# Antibody variants against a fungal DUF423 domain-containing protein

A glutamine in a short loop between helices marked the site on this target, a DUF423 domain-containing protein from Fungi incertae sedis. Both chains of the starting antibody Fv, VH and VL, reached it. All structures and effects on binding here were computed, with each outcome judged from a predicted interface rather than measured.

Target sequence: MPSNVLLKAAAILGGTSIGLCSYGSHSIKNIQGITERQIESWSTASKYQQFGALSLLCLYSISKTSAIKPKRISLSATLIFSGTLMFSGSIYLLVLNKDRFKFLGPVTPIGGLAMMAGWFALLF

Starting design: VH: QVQLVQSGAEVKKPGSSVKVSCKASGYTSTSYLISWVRQAPGQGLEYLGYITPEEGETNYNEKFKGRVTITADKSTSTAYMELSSLRSEDTAVYYCARGVTYIIDPTGIDVWGQGTMVTVSS VL: DVVMTQSPLSLPVTLGQPASISCRSSQSLDDFGIPTNLNWFQQRPGQSPRRLIYKASNRDSGVPDRFSGSGSGTDFTLKISRVEAEDVGVYYCMQYNKKLTTFGQGTKLEIK

Folding the sequences together gives this model.
């Protein structure tokens, strides 16, 4: 990811994660038939979105140094960004309508693996 | 097609309990709730509470002050409503009803059972 | 609890004429990111209730297009453009925006 895209991606994910966290703490709890598991899943998704956003912001800072080659920063950022969208995004959609988005069930762990791979890419 | 079939009519004495069953069939959704609603003769509809059968979560009308208990048996796809300490005022038709609980497309109550007459008399 | 108040409670109507039933909630049913969860039901004599409208304005499948729902906030309306003989019965509004569902008192529609 280019440096200017990386900062924008971090800002958008970070900002929206706070809004989604607020929705999960207030509005979603008033919905008839909402379960404790669904509330907790939404919280987990917003927390991992915050983590992904902060990780991208850190990669942006590192990209302004010579500590890591730009190609590796780009690989790590791409994996973390896409993994965060897959992990948190799939959870949000499953909570919103499990039956319609049931096909996203496998997407959640794949997103988690992509985030993990993005972190480990910094070792090589 | 979704169907809700309830147990038969009951005659009870004041102070006793009644347990009405509601067997569900034709479901393909996992995000649903079973509601219980009653209607006294010539009167309107009164909500008792609900259960989410997959998760076992319940919510009750406080008006009944702990006299109502709603349970579900996933293995038989059957929900139960038990009303204790019966009074003559509890004479009513008791309905079970279903709704699916989607945040972005909620249905509310969309299917009703046939009703179960419960008569409380001395 | 949210109190649902219907008016009128009795509605005699001439065949072929329009009918309108009002439902008012004690609290706004509007909430950010949550649909307006208000249903209208019809209960014909001797039958279980039948859903006509969900989310205040969406007609259920199999419901004739002469039925329509509207409204937001605290004020909701069910309209029948041309009343037919089979429309006789009691009509209920129901809110389910809050954990405890509540019904209006019902409006008895009769042919005069």
């Amino acid at each position: 990811m280019p440096s200017n895209v990386l900062l924008k991606a971090a800002a958008i994910l970070g900002g929206t994660s706070i809004g989604l966290c607020s929705y999960g703490s207030h509005s979603i709890k008033n919905i008839q038939g909402i379960t404790e598991r669904q509330i907790e899943s939404w919280s987990t998704a917003s927390k991992y979105q915050q983590f992904g956003a902060l990780s991208l912001l850190c990669l942006y800072s590192i990209s302004k140094t010579s500590a890591i080659k730009p190609k590796r920063i780009s690989l790590s950022a791409t994996l973390i960004f896409s993994g965060t969208l897959m992990f948190s995004g799939s959870i949000y959609l499953l909570v919103l309508n499990k039956d319609r988005f049931k096909f996203l069930g496998p997407v959640t762990p794949i997103g988690g693996l992509a985030m993990m791979a993005g972190w480990f890419a910094l070792l090589f | 097609q979704v169907q809700l079939v309830q147990s038969g009519a009951e005659v009870k004495k004041p102070g006793s309990s009644v347990k009405v069953s509601c067997k569900a069939s034709g479901y393909t959704s996992t995000s649903y709730l079973i509601s219980w609603v009653r209607q006294a003769p010539g009167q309107g509809l009164e909500y008792l509470g609900y259960i989410t059968p997959e998760e076992g979560e319940t919510n009750y009308n406080e008006k009944f002050k702990g006299r109502v208990t709603i349970t579900a048996d996933k293995s038989t796809s059957t929900a139960y409503m038990e009303l204790s300490s019966l009074r003559s005022e509890d004479t009513a038709v008791y309905y079970c009803a279903r709704g699916v609980t989607y945040i972005i497309d909620p249905t509310g109550i969309d299917v009703w059972g046939q009703g179960t007459m419960v008569t409380v008399s001395s | 609890d949210v109190v649902m108040t219907q008016s009128p409670l009795s509605l005699p109507v001439t065949l072929g004429q329009p009918a309108s039933i009002s439902c008012r909630s004690s609290q706004s049913l509007d909430d950010f990111g949550i649909p307006t969860n208000l249903n209208w039901f019809q209960q014909r004599p001797g039958q279980s209730p039948r859903r006509l409208i969900y989310k205040a304005s969406n007609r259920d499948s199999g419901v004739p297009d002469r039925f329509s729902g509207s409204g937001s906030g605290t004020d909701f309306t069910l309209k029948i453009s041309r009343v037919e003989a089979e429309d006789v019965g009691v009509y209920y509004c129901m809110q389910y925006n809050k954990k405890l569902t509540t019904f209006g008192q019902g409006t008895k529609l009769e042919i005069k």

Numbering is sequential along each chain and follows no antibody scheme. Each trial was built on and compared with the reference, meaning the best design up to that point.

## Trial 1: VH Ser31 to Arg

Mutating VH Ser31 to Arg in CDR-H1 left predicted affinity about the same. Serine had only grazed target Lys98 and Asp99, whereas the longer arginine hydrogen-bonded to target Gln38 and the Gly33 backbone. The new bonds brought no evident benefit, and serine stayed.

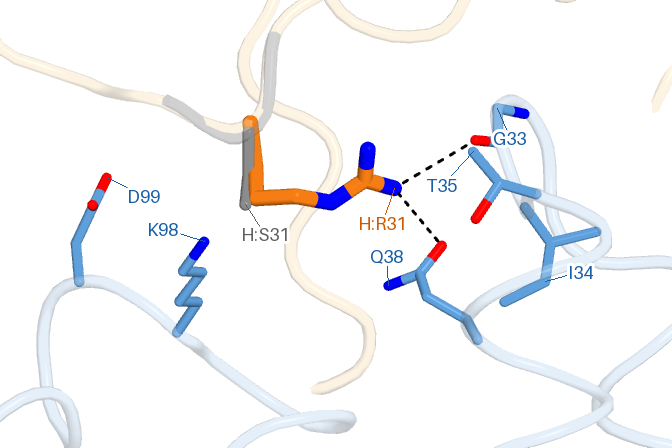
VH Ser31 (gray) to Arg (orange), with target residues including Gly33, Gln38, Lys98 and Asp99 in blue. Here and below, any dashes link polar atoms that lie close in one sampled model; the text counts only contacts that most of the models share.

## Trial 2: VH Glu55 to Val

VH Glu55 to Val, in CDR-H2, was predicted to be tolerated but was not kept. Either side chain rested against target Thr35, suggesting that this contact needed no charge. VH Thr101 also gained contact with target Gly33.

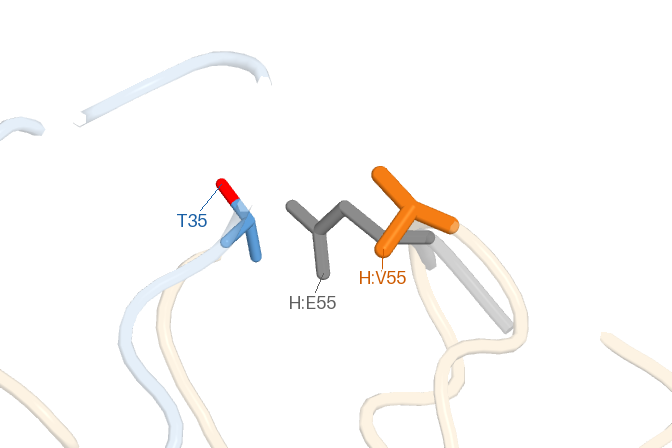
VH Glu55 to Val, beside target Thr35.

## Trial 3: VL Lys99 to Tyr

With VL Lys99 to Tyr in CDR-L3, the modelled interaction got weaker, so lysine remained. Its backbone had hydrogen-bonded to target Gln32. Tyrosine could not be placed reliably, which left the cause unclear.

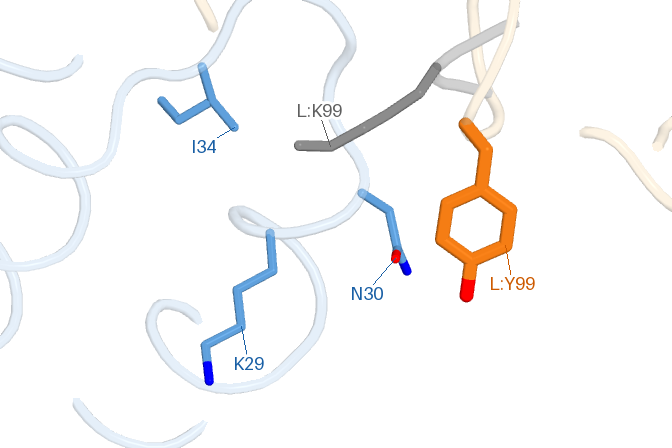
VL Lys99 to Tyr, with target Lys29, Asn30 and Ile34.

## Trial 4: VH Ile104 to Leu

With VH Ile104 to Leu in CDR-H3, predicted affinity rose, and this variant became the reference. Isoleucine had touched target Leu96 and Asn97, while leucine kept only Leu96. Elsewhere, VL Asp31 gained a hydrogen bond to target Asn30. Moving the side-chain branch away from the backbone may have helped the loop settle, though the local contacts did not explain the gain.

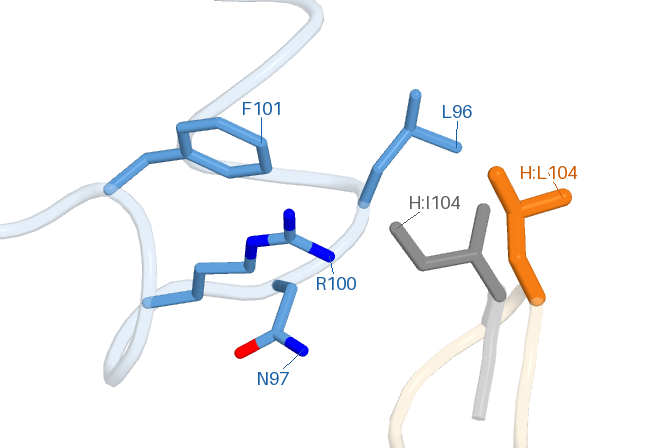
VH Ile104 to Leu, near target Leu96 and Asn97.

## Trial 5: VH Ser31 to Asp

VH Ser31 to Asp was predicted to be severely damaging and was discarded. In the reference, the serine backbone hydrogen-bonded to target Asp99. The new side chain's position was uncertain, but repulsion between neighbouring carboxylates would fit both this result and the tolerance of arginine.

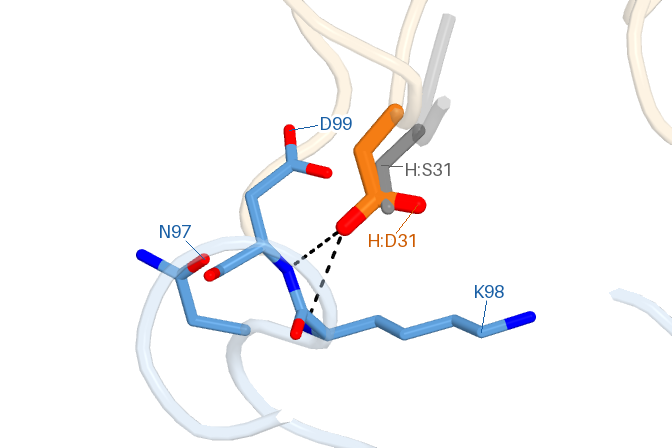
VH Ser31 to Asp, with target Asn97, Lys98 and Asp99.

## Trial 6: VH Tyr102 to Ser and VH Ile103 to Met

Pairing VH Tyr102 to Ser with VH Ile103 to Met weakened the modelled interaction, and neither CDR-H3 mutation was kept. Tyrosine had lain against target Asn97 and Asp99, hydrogen-bonding to the latter; serine bonded to Asn97 instead. Methionine retained target Ile31 and Leu96, including the backbone bond to Leu96, but traded Ile28 and Val95 for Tyr23. CDR-L1 also lost hydrogen bonds to target Ser27 and Asn30. A poorer hydrophobic fit was plausible, although neither mutation was tested alone.

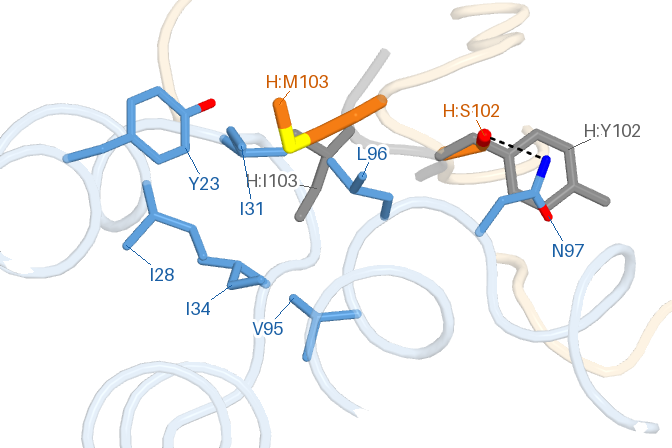
VH Tyr102 to Ser and Ile103 to Met, among target Tyr23, Ile28, Ile31, Val95, Leu96 and Asn97.

## Trial 7: VH Tyr50 to Ser and VL Lys98 to Thr

After VH Tyr50 to Ser and VL Lys98 to Thr, predicted affinity fell, leaving the reference unchanged. The CDR-H2 tyrosine had covered target Gln32 and Gly33 and hydrogen-bonded to the Gly33 backbone; serine made no lasting contact. VL position 98 only skimmed target Asn30 and Gln32 either way. VH Thr101 gained contact with target Gly33, while VL Asp31 lost its bonds to target Ser27 and Asn30. The missing ring seemed the likelier cause, but the pairing left that open.

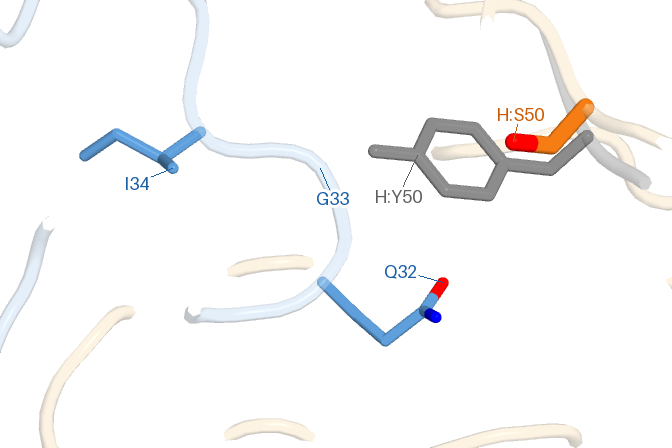
VH Tyr50 to Ser, with target Gln32, Gly33 and Ile34.

## Trial 8: VH Tyr50 to Gln

VH Tyr50 to Gln made the modelled interaction much weaker, so tyrosine stayed. Glutamine touched and hydrogen-bonded to target Gln32 but gave up Gly33, and the VL Lys99 backbone lost its bond to target Gln32. Like serine, it apparently could not replace a broad ring that held a hydroxyl against the target backbone.

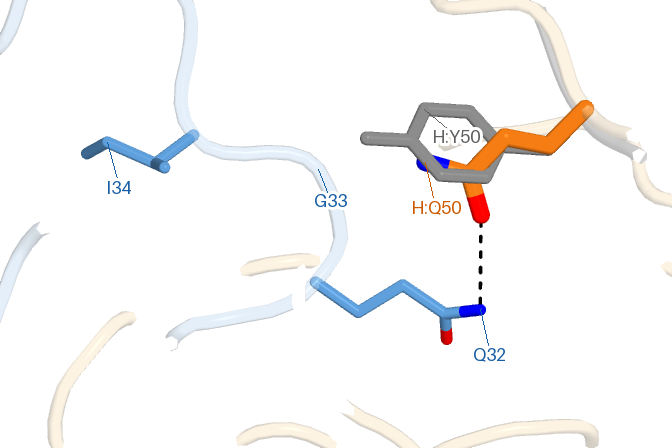
VH Tyr50 to Gln, beside target Gln32, Gly33 and Ile34.

## Trial 9: VL Tyr96 to His

Changing VL Tyr96 to His in CDR-L3 hardly moved predicted affinity, and the reference stood. Histidine sat more firmly against target Gln32 than tyrosine had, and VL Ile34 reached target Tyr23. However, VH Tyr50 lost its packing with target Gln32, perhaps offsetting those gains.

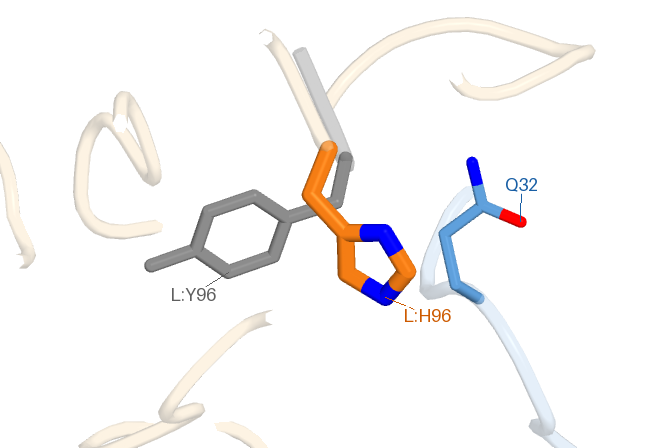
VL Tyr96 to His, next to target Gln32.

## Trial 10: VH Leu33 to Tyr and VL Asn37 to Arg

Together, VH Leu33 to Tyr and VL Asn37 to Arg were predicted to be advantageous, and both were carried forward. In CDR-H1, tyrosine extended leucine's contact with target Gln32 to Gly33. In CDR-L1, arginine brushed target Asn30 and Ile31, where asparagine had made no stable contact.

VH Thr52 and Glu57 gained contacts with target Thr35 and Glu36, respectively, and VH Thr101 bonded to the target Gln32 backbone, though VL Asp31 lost its bond to target Asn30. Fuller coverage of the loop probably helped, with the credit belonging to the pair.

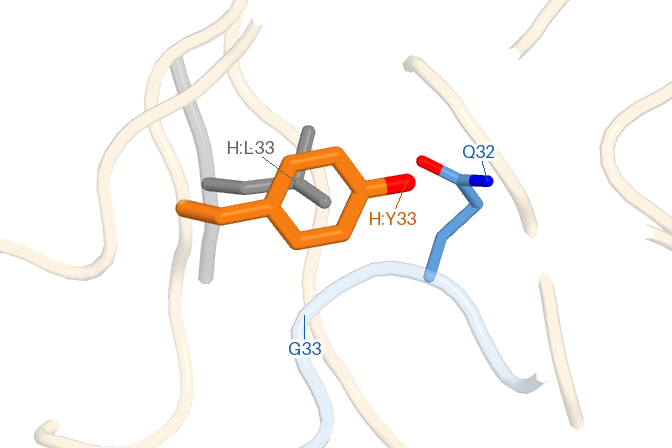
VH Leu33 to Tyr, with target Gln32 and Gly33.

## Trial 11: VH Ile103 to Gly and VL Lys98 to Asn

With VH Ile103 to Gly and VL Lys98 to Asn, predicted affinity fell sharply, and both were dropped. Glycine preserved the backbone bond to target Leu96 but had no side chain to cover Ile28, Ile31, Val95 and Leu96. VH Tyr102 also came away from target Asp99. VL Asn98 made a backbone bond to target Gln32, which lysine had only grazed. Lost hydrophobic burial was the likeliest explanation, though it was not isolated.

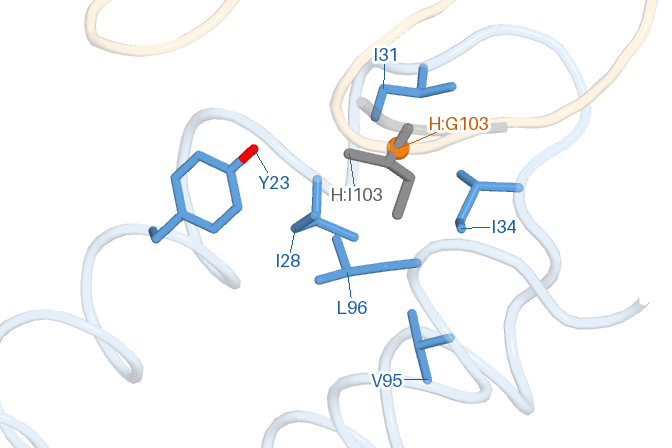
VH Ile103 to Gly, among target Ile28, Ile31, Val95 and Leu96.

## Trial 12: VH Thr101 to Val

VH Thr101 to Val in CDR-H3 was predicted to be tolerated, without displacing the reference. The similarly shaped valine still met target Gly33 and Ile34 but lacked the hydrogen bond to the Gln32 backbone. Shape seemed to matter more here than the hydroxyl.

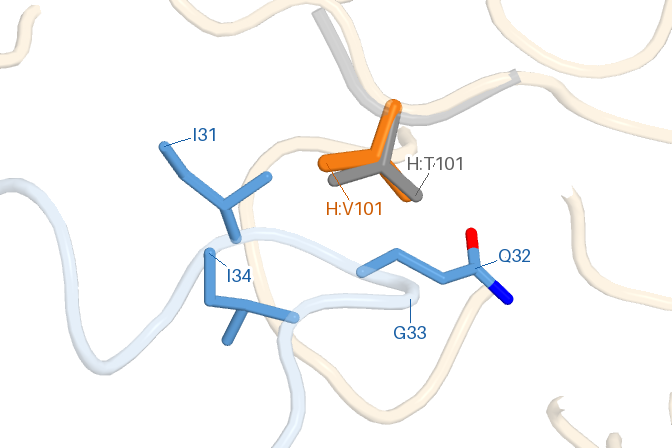
VH Thr101 to Val, near target Gln32, Gly33 and Ile34.

## Trial 13: VH Ser31 to Asp and VL Lys99 to Gln

Combining VH Ser31 to Asp with VL Lys99 to Gln greatly weakened the modelled interaction, so neither was retained. Serine had lightly touched target Lys98 and Asp99. Aspartate contacted Lys98 and bonded to its backbone, but brought negative charge close to Asp99, supporting the repulsion inferred earlier. Glutamine merely brushed target Asn30, losing lysine's packing there and its backbone bonds to Asn30 and Gln32. A new bond from VL Arg37 to the target Asn30 backbone did not compensate.

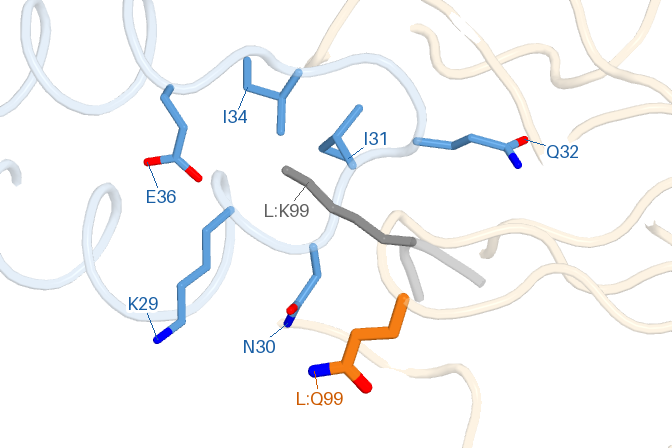
VL Lys99 to Gln, with target Asn30, Gln32 and Ile34.

## Trial 14: VH Glu55 to Asp and VL Asp31 to Gly

Combining VH Glu55 to Asp with VL Asp31 to Gly strengthened the modelled interaction and gave a new reference. The shorter VH acid kept its contact with target Thr35, added a hydrogen bond to it, and formed a salt bridge with target Arg37. In CDR-L1, glycine gave up a faint contact with target Ser27. VH Thr101 and VL Lys99 lost bonds to target Gln32. A better-placed carboxylate may have outweighed those losses, although glycine could also have contributed.

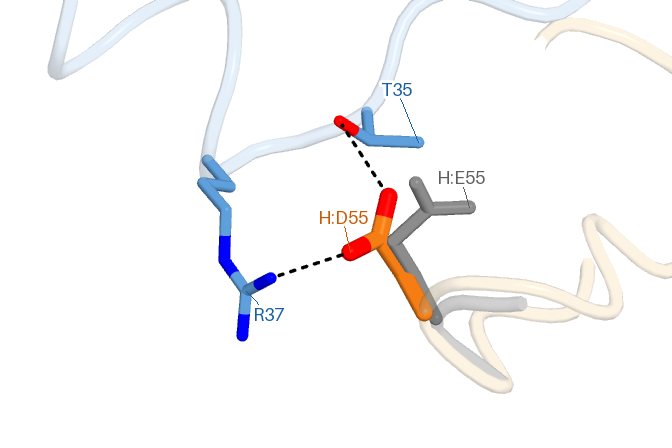
VH Glu55 to Asp, beside target Thr35 and Arg37.

## Trial 15: VL Thr101 to Ser

VL Thr101 to Ser in CDR-L3 raised predicted affinity and was kept. Both residues hydrogen-bonded to target Gln32, but with serine the VL Lys99 backbone regained its bond to that glutamine. Removing a methyl group may have let the loop fit more closely.

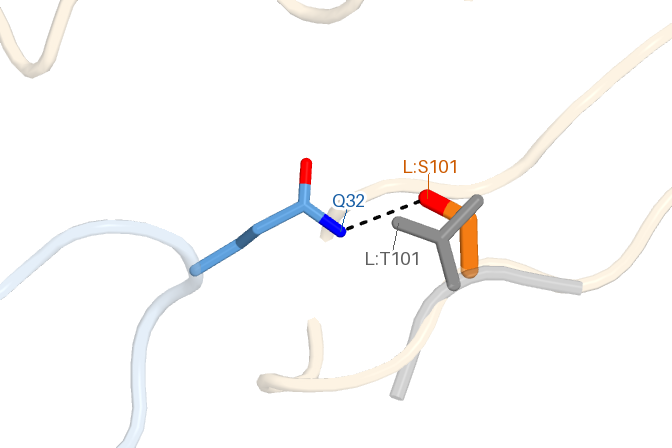
VL Thr101 to Ser, next to target Gln32.

## Trial 16: VH Thr30 to Gln

After VH Thr30 to Gln in CDR-H1, the modelled interaction was about as strong as before, and threonine stayed. Glutamine kept the contact with target Lys98 and the backbone bond to Asp99. The side-chain bond to Asp99 disappeared, as did contact between VH Ile103 and target Val95, apparently at little cost.

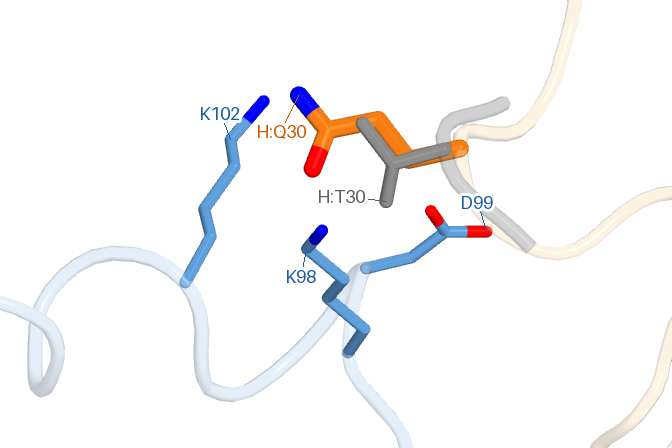
VH Thr30 to Gln, with target Lys98, Asp99 and Lys102.

## Trial 17: VH Tyr102 to Arg

VH Tyr102 to Arg was predicted to be tolerated but was not adopted. Arginine only skimmed target Leu96 and Asn97, giving up tyrosine's close fit against Asn97 and Asp99 and its bond to Asp99. VH Ile103 again lost target Val95. The ring therefore looked replaceable, hinting that its loss alone did not explain trial 6.

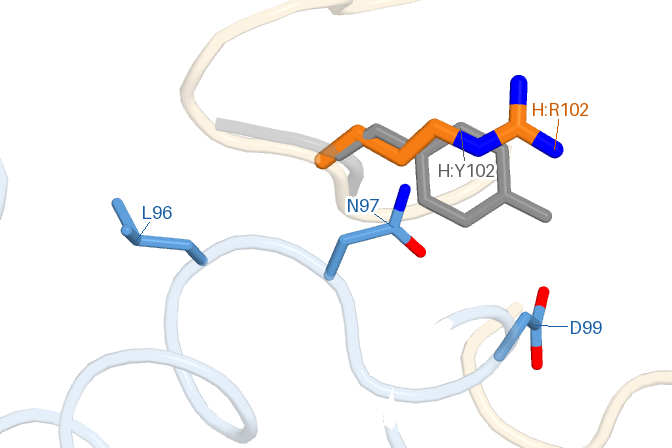
VH Tyr102 to Arg, near target Leu96, Asn97 and Asp99.

## The resulting design and the target's preferences

The best design came from trial 15, with a confidently modelled interface and far higher predicted affinity than the start. It carried VH Leu33 to Tyr, Glu55 to Asp and Ile104 to Leu, plus VL Asp31 to Gly, Asn37 to Arg and Thr101 to Ser.

Final design: VH: QVQLVQSGAEVKKPGSSVKVSCKASGYTSTSYYISWVRQAPGQGLEYLGYITPEDGETNYNEKFKGRVTITADKSTSTAYMELSSLRSEDTAVYYCARGVTYILDPTGIDVWGQGTMVTVSS VL: DVVMTQSPLSLPVTLGQPASISCRSSQSLDGFGIPTRLNWFQQRPGQSPRRLIYKASNRDSGVPDRFSGSGSGTDFTLKISRVEAEDVGVYYCMQYNKKLSTFGQGTKLEIK

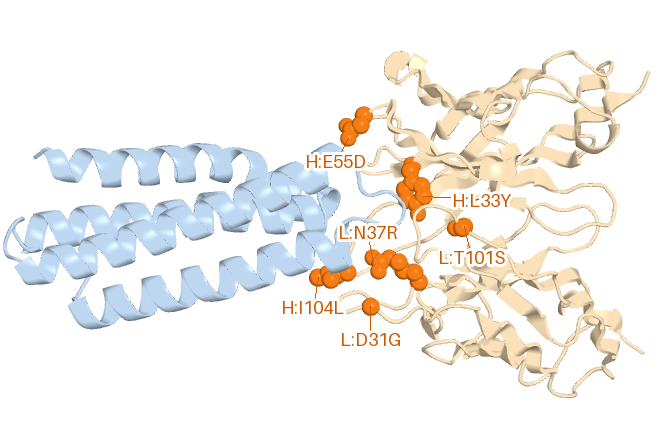
The final complex, with the target pale blue, the binder pale orange and side chains that differ from the start as orange spheres.

The predictions favored enclosing target Gln32 and Gly33 with VH Tyr50 and Tyr33, a small hydroxyl at VL 101 and the backbone of VL Lys99. The hydrophobic patch around target Leu96 suited branched aliphatic residues, VH Ile103 and Leu104, while target Thr35 and Arg37 suited a short acid at VH 55. Support for VH Tyr33 and Asp55 came only alongside VL Arg37 and Gly31, respectively.

VH positions 30, 101 and 102 each tolerated losing a side-chain hydrogen bond. The predictions argued against an acid at VH 31 near target Asp99, smaller polar replacements for VH Tyr50, substitutions of VL Lys99 and, on paired evidence, giving up VH Ile103.